The binder, a nanobody, covers a patch of helix, strand and loop where charged side chains lie among tyrosines. The target is glycyl-tRNA synthetase subunit alpha from Pseudomonadota, possibly just one domain of it.

Target sequence: MDKQYWVVGAMWGGSDDALKDFIVRQYWYCWDINEAAESDSNVGNSIATQRERFSQIRSGDRIAVKRMLGRGSADMEVRALGVVRDVDFEEWRVYVNWLTDAQFARKVPLHGCTASIHGPFDSNDAWVQNVFCI

Starting nanobody: QVQLVETGGGLVQPGGSLKLSCAASGSISEFSILGWYRQAPGKQRELVATMFKRGRTISEDSVKGRFTISRDNAKNTVYLQMNSLKPEDTAVYYCNAIDEKRGFRDYWGQGTQVTVSS

Predicted complex (target, then binder):
């Protein structure tokens, strides 16, 4: 029942335009789950894990969008912070009240966050508090 | 590839209505996000309305309750019904579609002029 915290990426091909669209249209979209929907091969274990994590996201949860800073970097960049308003489990889309604008950027330790969805986390972790502090 | 063409703009008196149409050269059912933007002279282009694939919509606060986005998949057309028009609604209106499955590619029309003047 406790509010959960999620760190998500976007496999946008590196385009900042998608982030601006998320901010303006109040959503986040997990395209790699959608693009690999029928790929239940050996890579499917990772996709199945992402789908299971997605299925646990609920209204009121916190969401942070990350950007990878490059191979071998110990850090990542948090590009947006928001509160989950609603979840579309059929289109793998999260509707979000974003707390940040398109210029927001915060460097934090990577914490192993290399996949599209990481969590659930709770607020007791100092790293989580650092990622999500306003 | 996919082309979007807006029609239905024109001159209208305050309090009047217009319905904009955006015809797509391909199937709009492939796009998960459809929308309308507008740009007034000397201003930045701004979002007016969005429709997501399963029907959820959002609107800019200044047009909420007055403008309604809709679509007709059989005609490959997106609409913007504009009611209770005000002079500050004067702008070029652009249709927008996003194909999230193809690397988040977006498509824009060339725009249609709406002028609200007495």
């Amino acid at each position: 029942m406790d509010k959960q915290y999620w760190v998500v990426g976007a496999m946008w091909g590196g385009s900042d335009d998608a982030l601006k669209d998320f901010i303006v249209r109040q959503y986040w979209y997990c395209w790699d789950i959608n693009e690999a929907a029928e790929s239940d091969s050996n890579v499917g274990n990772s996709i199945a894990t992402q789908r299971e994590r997605f299925s646990q996201i609920r209204s009121g949860d916190r969401i942070a969008v990350k950007r990878m800073l490059g191979r071998g970097s110990a850090d990542m960049e948090v590009r947006a912070l928001g509160v989950v308003r609603d979840v579309d489990f059929e289109e793998w889309r999260v509707y979000v009240n974003w707390l940040t604008d398109a210029q927001f950027a915060r460097k934090v330790p990577l914490h192993g966050c290399t996949a599209s969805i990481h969590g659930p986390f709770d607020s007791n972790d100092a790293w989580v508090q650092n990622v999500f502090c306003i | 590839q996919v082309q979007l063409v807006e029609t239905g703009g024109g001159l209208v008196q305050p309090g009047g209505s217009l319905k904009l149409s955006c015809a797509a050269s391909g199937s709009i059912s492939e796009f998960s996000i459809l929308g309308w933007y507008r740009q007034a002279p000397g201003k930045q282009r701004e979002l007016v309305a969005t429709m997501f694939k399963r029907g959820r919509t959002i609107s800019e606060d200044s047009v909420k309750g007055r403008f309604t986005i809709s679509r007709d998949n059989a005609k490959n057309t997106v609409y913007l019904q504009m009611n209770s028009l005000k002079p500050e609604d004067t702008a070029v209106y652009y249709c927008n579609a996003i194909d999230e499955k193809r690397g988040f590619r977006d498509y824009w029309g060339q725009g249609t002029q709406v002028t609200v003047s007495s």

Residues are numbered sequentially along each chain, not by an antibody scheme, and all substitutions are in the binder. Structures and effects on binding alike are computed, and none has been tested experimentally.

## Step 1: F52I and I58A

In CDR2, F52 packs against target Y27, R93 and Y95, while I58 grazes target R25. The predicted verdict on F52I with I58A is strongly detrimental. No reliable binding pose emerges. Losing the aromatic ring is a plausible cause, though the substitutions are not separated.

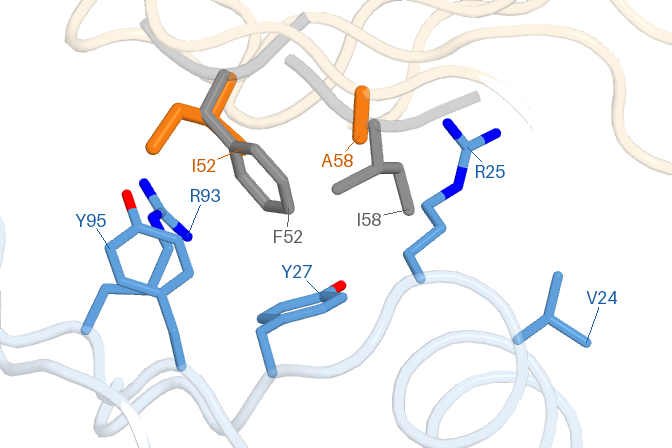
F52I and I58A overlaid on the earlier pose near target R25, Y27, R93 and Y95, with old side chains gray, new ones orange and target residues blue. Each close-up shows one of several predicted models, with close polar atoms joined by dashes; some don't hold up in repeat predictions, and the text doesn't count them.

## Step 2: N96P and E100N

In CDR3, N96 hydrogen-bonds to target R25, while E100 hydrogen-bonds to target Y27, contacts Y29 and forms a salt bridge with R93. Next to the running best, this variant is predicted to bind far worse. Its placement is uncertain. Proline has no polar side chain and asparagine no charge, so either loss could matter.

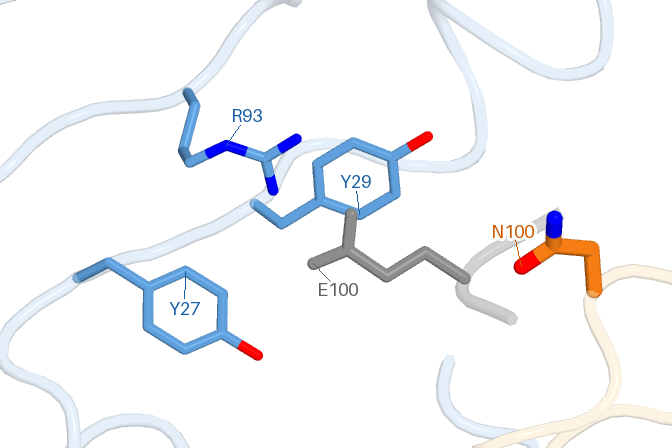
E100N overlaid on the earlier pose, with target Y27, Y29 and R93.

## Step 3: S32G and F52D

S32 in CDR1 brushes target R93, which F52 also contacts along with Y27 and Y95. For this variant, the modeled interface is much weaker. No convincing pose is found. Aspartate could in principle pair with arginine, but probably cannot replace a ring's broad surface.

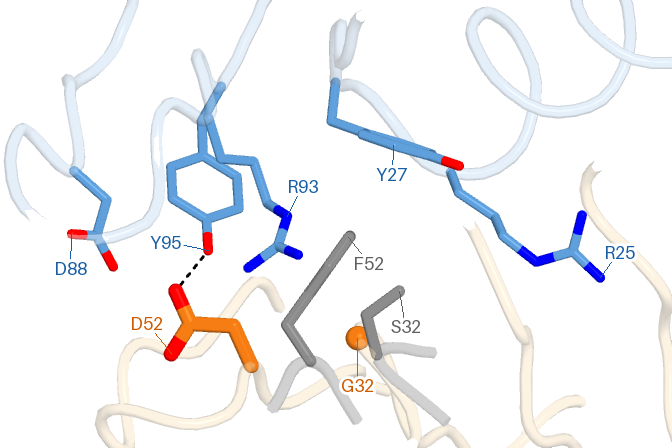
F52D and S32G, with target Y27, R93 and Y95.

## Step 4: I33V and I58T

I33 in CDR1 rests against target R25 and Y27, and I58 lies just within reach of R25. Relative to the running best, predicted binding deteriorates. V33 keeps R25 but loses Y27, while T58 only skims target R85. Valine may be too short to span both partners.

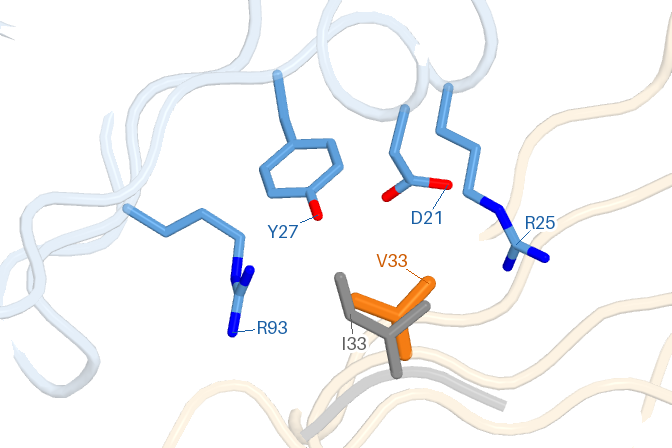
I33V, with target R25 and Y27.

## Step 5: K53R and R56V

In CDR2, K53 scarcely reaches target E91. R56 contacts target Y95 and pairs with D86, but sits near the likewise positive R85. The prediction is an improvement, and both substitutions enter the running best. R53 packs against E91 and forms a salt bridge with it. V56 keeps Y95 while shedding both the attraction and the repulsion. The new ion pair, relief from like charge, or both may explain the gain.

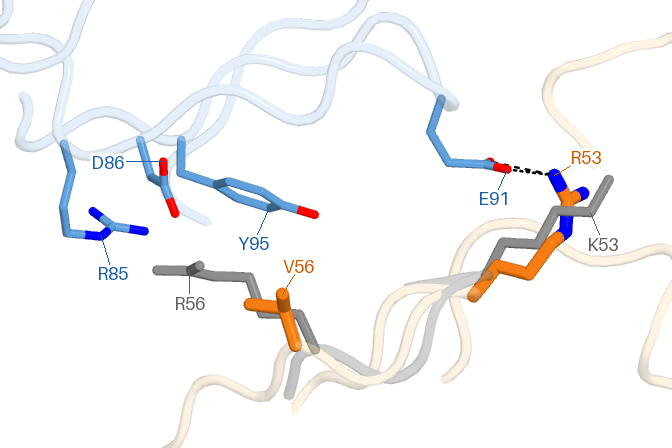
R56V and K53R, with target R85, D86, E91 and Y95.

## Step 6: T50L and R54A

In CDR2, T50 lies against target R25, while R54 forms a salt bridge with target D88 and contacts E90 and E91. This pair is predicted to be severely detrimental. The binder has no dependable pose. Alanine removes a positive charge from an acidic patch, and leucine may crowd R25.

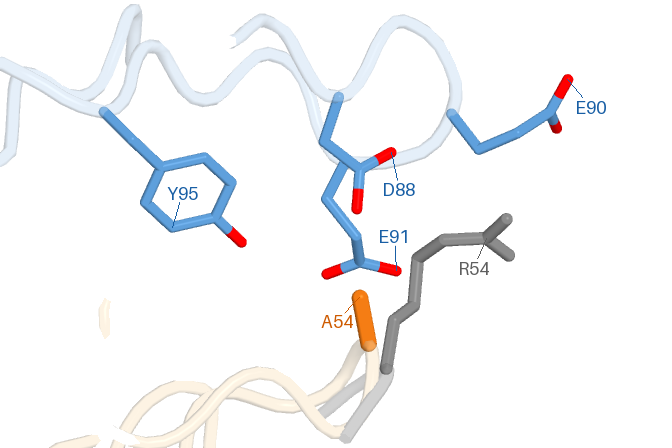
R54A overlaid on the earlier pose, with target D88, E90 and E91.

## Step 7: I58V and F104Y

I58 lightly touches target R25, Q26 and R85, and F104 in CDR3 packs against target W12, A18 and D21. The variant is predicted to bind better and becomes the running best. V58 settles against Q26, Y104 hydrogen-bonds to D21, and the binder's framework Y37 now meets target R25. A hydroxyl suits the aspartate, but credit cannot be assigned to either substitution alone.

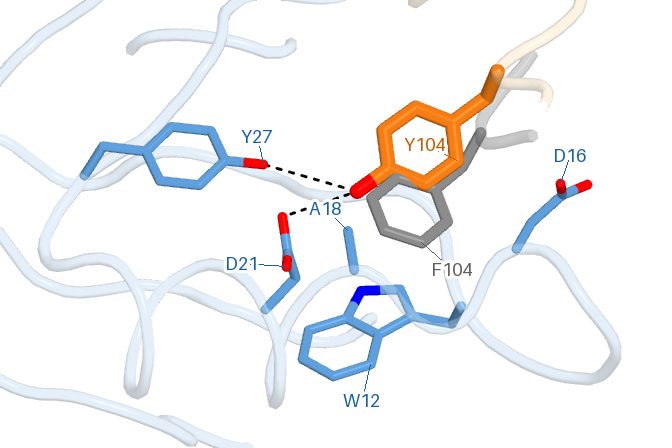
F104Y, with target W12, A18 and D21.

## Step 8: F52L and Y104T

F52 sits against target Y27, R93 and Y95, and Y104 bonds to target D21. With both replaced, the interface is expected to bind much more weakly. No credible pose results. Leucine lacks a flat face, and threonine's hydroxyl probably falls short of D21.

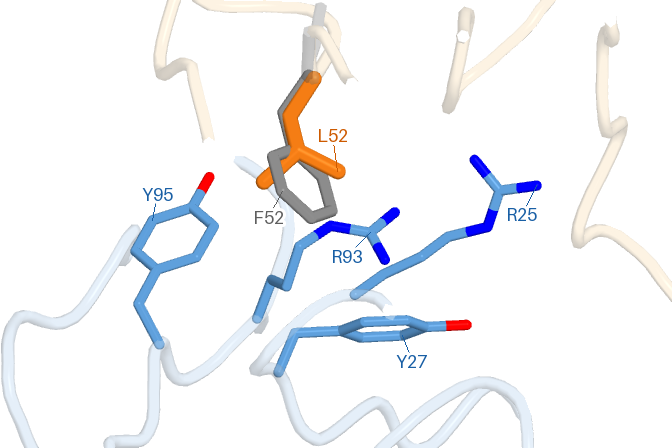
F52L, with target Y27, R93 and Y95.

## Step 9: I28V and R102G

Neither I28 in CDR1 nor R102 in CDR3 contacts the target consistently. Predicted binding persists essentially unchanged, and neither substitution is kept. V28 still has no steady partner, the G102 backbone hydrogen-bonds to target E35, and binder Y104 adds packing against D21. Extra contacts evidently need not bring a net gain.

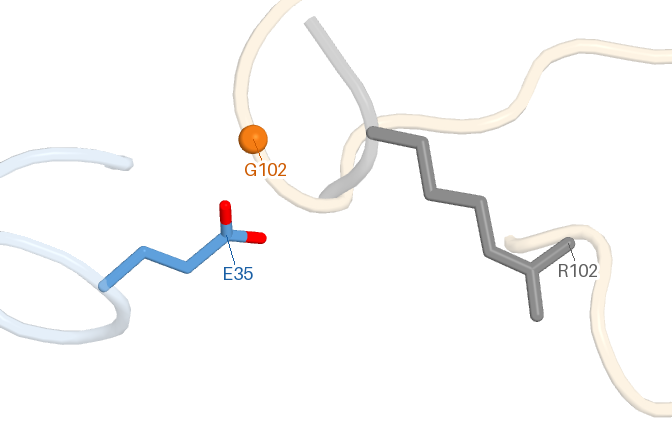
R102G near target E35, with the old binder overlaid on the new pose.

## Step 10: I33N and Y104H

I33 covers target R25 and Y27, while Y104 donates a hydrogen bond to target D21. The model gives a regression from the running best. N33 hydrogen-bonds to R25 but leaves Y27, and H104 contacts target W12 and D21 without the hydrogen bond. Binder I98 gains contact with R25 as T50 loses its hydrogen bond there. The new interactions apparently fail to repay those lost.

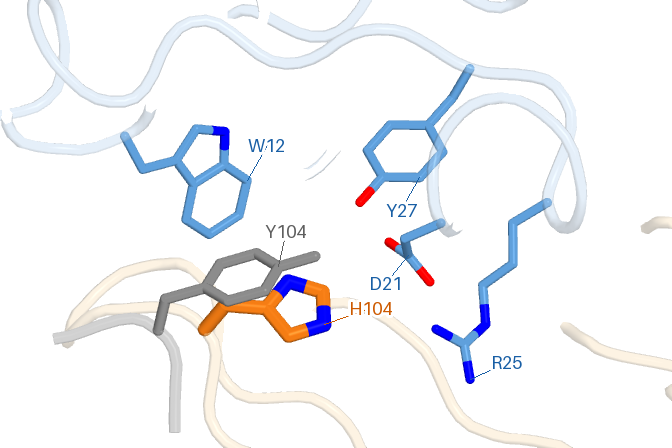
Y104H, with target W12 and D21.

## Step 11: L34Y and F52A

L34 in CDR1 makes marginal contact with target R25, and F52 leans on target Y27, R93 and Y95. The computed effect is heavily detrimental. The pose is unresolved. Alanine probably leaves a gap, and the bulky Y34 may add strain.

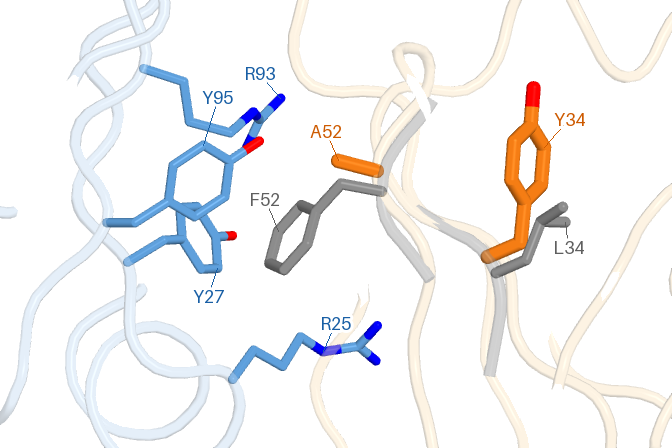
F52A and L34Y, with target R25, Y27, R93 and Y95.

## Step 12: F52W and E100M

F52 and E100 share target R93, the first by packing and the second by a salt bridge. E100 also touches target Y29. Beside the running best, this variant is predicted to bind far worse. It has no trustworthy pose. Tryptophan may be too large, but the lost charge could equally be responsible.

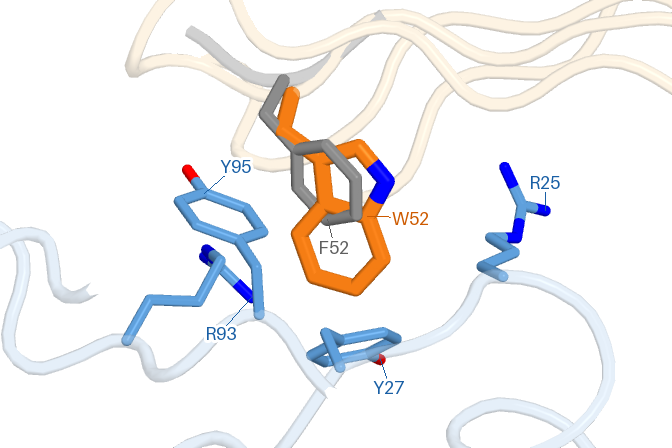
F52W overlaid on the earlier pose, with target Y27, R93 and Y95.

## Step 13: F52G and V58N

F52 meets target Y27, R93 and Y95, and V58 meets target Q26. The modeled interface binds far less well. No clear placement emerges, plausibly because glycine removes one packing side chain and asparagine makes the other polar.

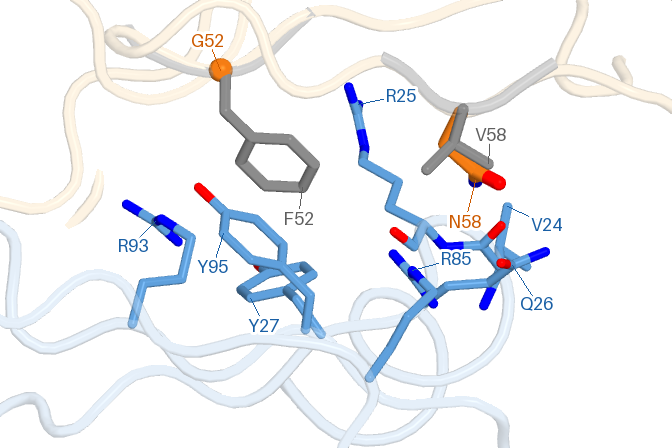
V58N and F52G overlaid on the earlier pose, with target Q26, Y27, R93 and Y95.

## Step 14: I33L and Y104R

I33 spans target R25 and Y27, and Y104 hydrogen-bonds to target D21. Predicted binding stays about level, so the running best stands. L33 preserves both contacts, while R104 packs against D21 and forms a salt bridge with it. Both look like workable replacements, although opposing effects could cancel.

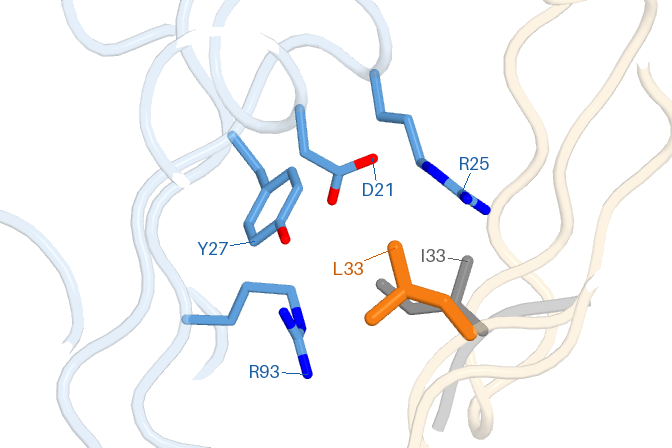
I33L, with target R25 and Y27.

## Step 15: F52L and E100S

F52 packs on target Y27, R93 and Y95, while E100 contacts target Y29 and pairs with R93. The prediction is a steep regression. No pose is well supported. Target R93 loses both a neighboring ring and a countercharge, which may explain the decline.

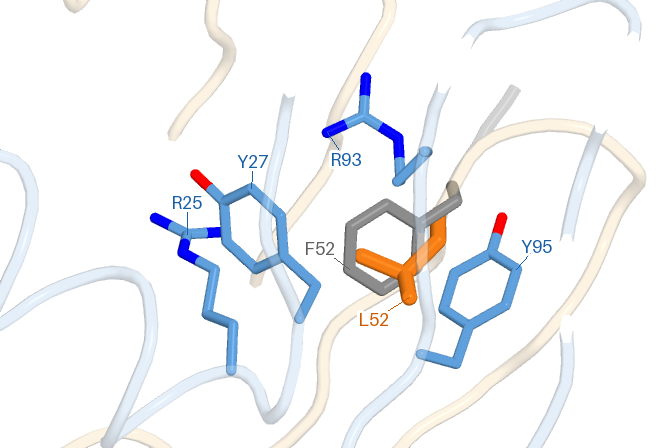
F52L overlaid on the earlier pose, with target Y27, R93 and Y95.

## Step 16: F52W and V58K

F52 abuts target Y27, R93 and Y95, and V58 abuts target Q26. This combination is predicted to be very damaging. The pose is uncertain even with E100 intact, suggesting that a larger ring fits poorly, though lysine near target R25 and R85 may also be repelled.

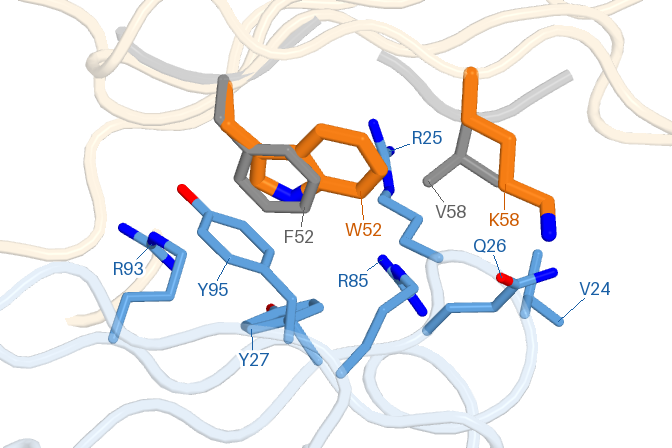
F52W and V58K overlaid on the earlier pose, with target R25, Q26, Y27, R85 and Y95.

## Step 17: E100M and Y104D

E100 touches target Y29 and pairs with R93, while Y104 bonds to target D21. Against the running best, the variant is expected to bind far worse. M100 contacts target W12 and Y29 without the salt bridge, and D104 touches W12 but leaves D21. Binder F52 and R54 gain packing on R25 and D88 respectively, but T50 loses its R25 hydrogen bond and R54 its E91 contact. Added packing seemingly cannot offset a lost ion pair and an acid introduced near D21.

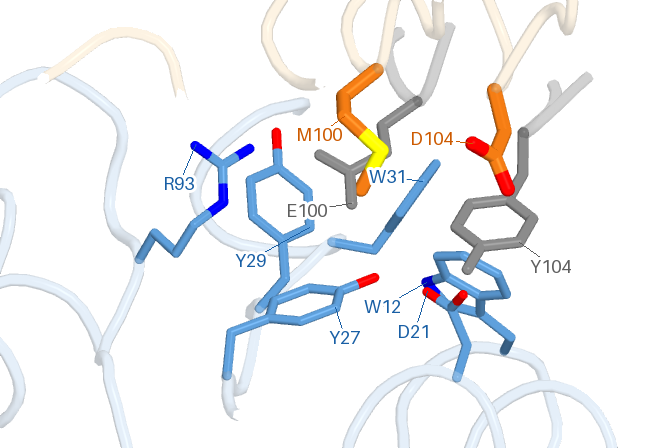
E100M and Y104D, with target W12, D21, Y29 and R93.

## Step 18: V56M and Y104R

V56 rests on target Y95, and Y104 hydrogen-bonds to target D21. The modeled interface binds better, and both substitutions are kept. M56 stays against Y95, while R104 packs on D21 and forms a salt bridge. Y104R brought no net gain alongside I33L, hinting that methionine's longer side chain helps, but neither substitution is tested alone.

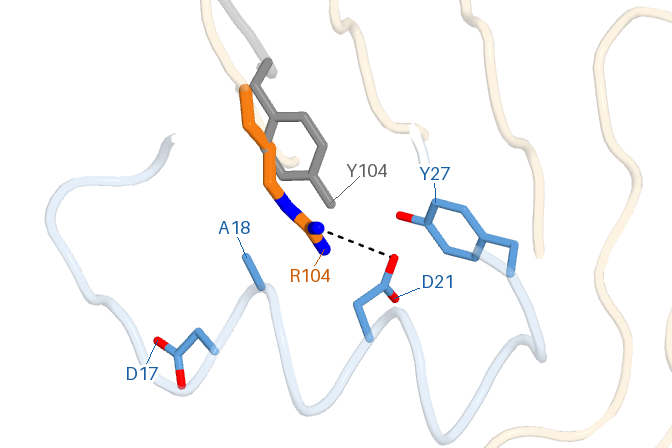
Y104R, with target D17, A18 and D21.

## The resulting design and the target's preferences

The best design overall comes from step 18 and carries K53R, R56M, I58V and F104R. It is predicted to bind far better than the starting nanobody, with a confidently modeled interface.

Final nanobody: QVQLVETGGGLVQPGGSLKLSCAASGSISEFSILGWYRQAPGKQRELVATMFRRGMTVSEDSVKGRFTISRDNAKNTVYLQMNSLKPEDTAVYYCNAIDEKRGRRDYWGQGTQVTVSS

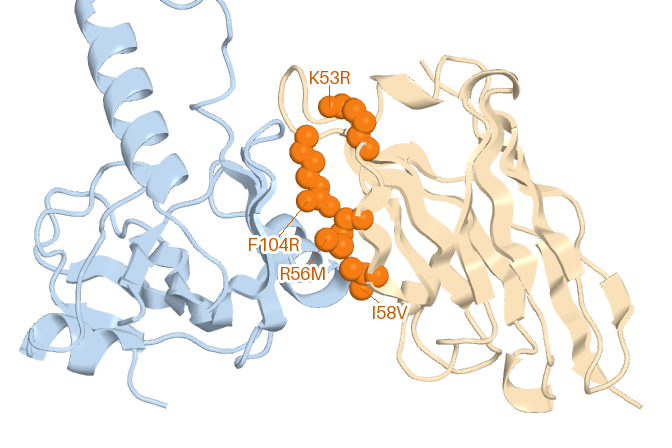
The final complex, with the target pale blue, the binder pale orange and side chains that differ from the start as orange spheres.

The predictions favor phenylalanine at binder position 52, against target Y27, R93 and Y95. Every variant replacing it fares far worse, although each carries a second substitution. They also favor isoleucine or leucine at 33 to span target R25 and Y27, with binder Y37, T50 and N96 hydrogen-bonding to R25 and L47 packing beside it.

Around this center, the models prefer complementary charges: binder R53 and R54 for target D88, E90 and E91, binder E100 for target R93, and arginine or a hydrogen-bonding tyrosine at 104 for target D21. Nonpolar side chains suit 56, against target Y95, and 58, against target Q26.

On the same paired evidence, the changes to avoid are replacing F52, neutralizing R54 or E100, putting a shorter or polar residue at 33, and placing a short or acidic side chain at 104.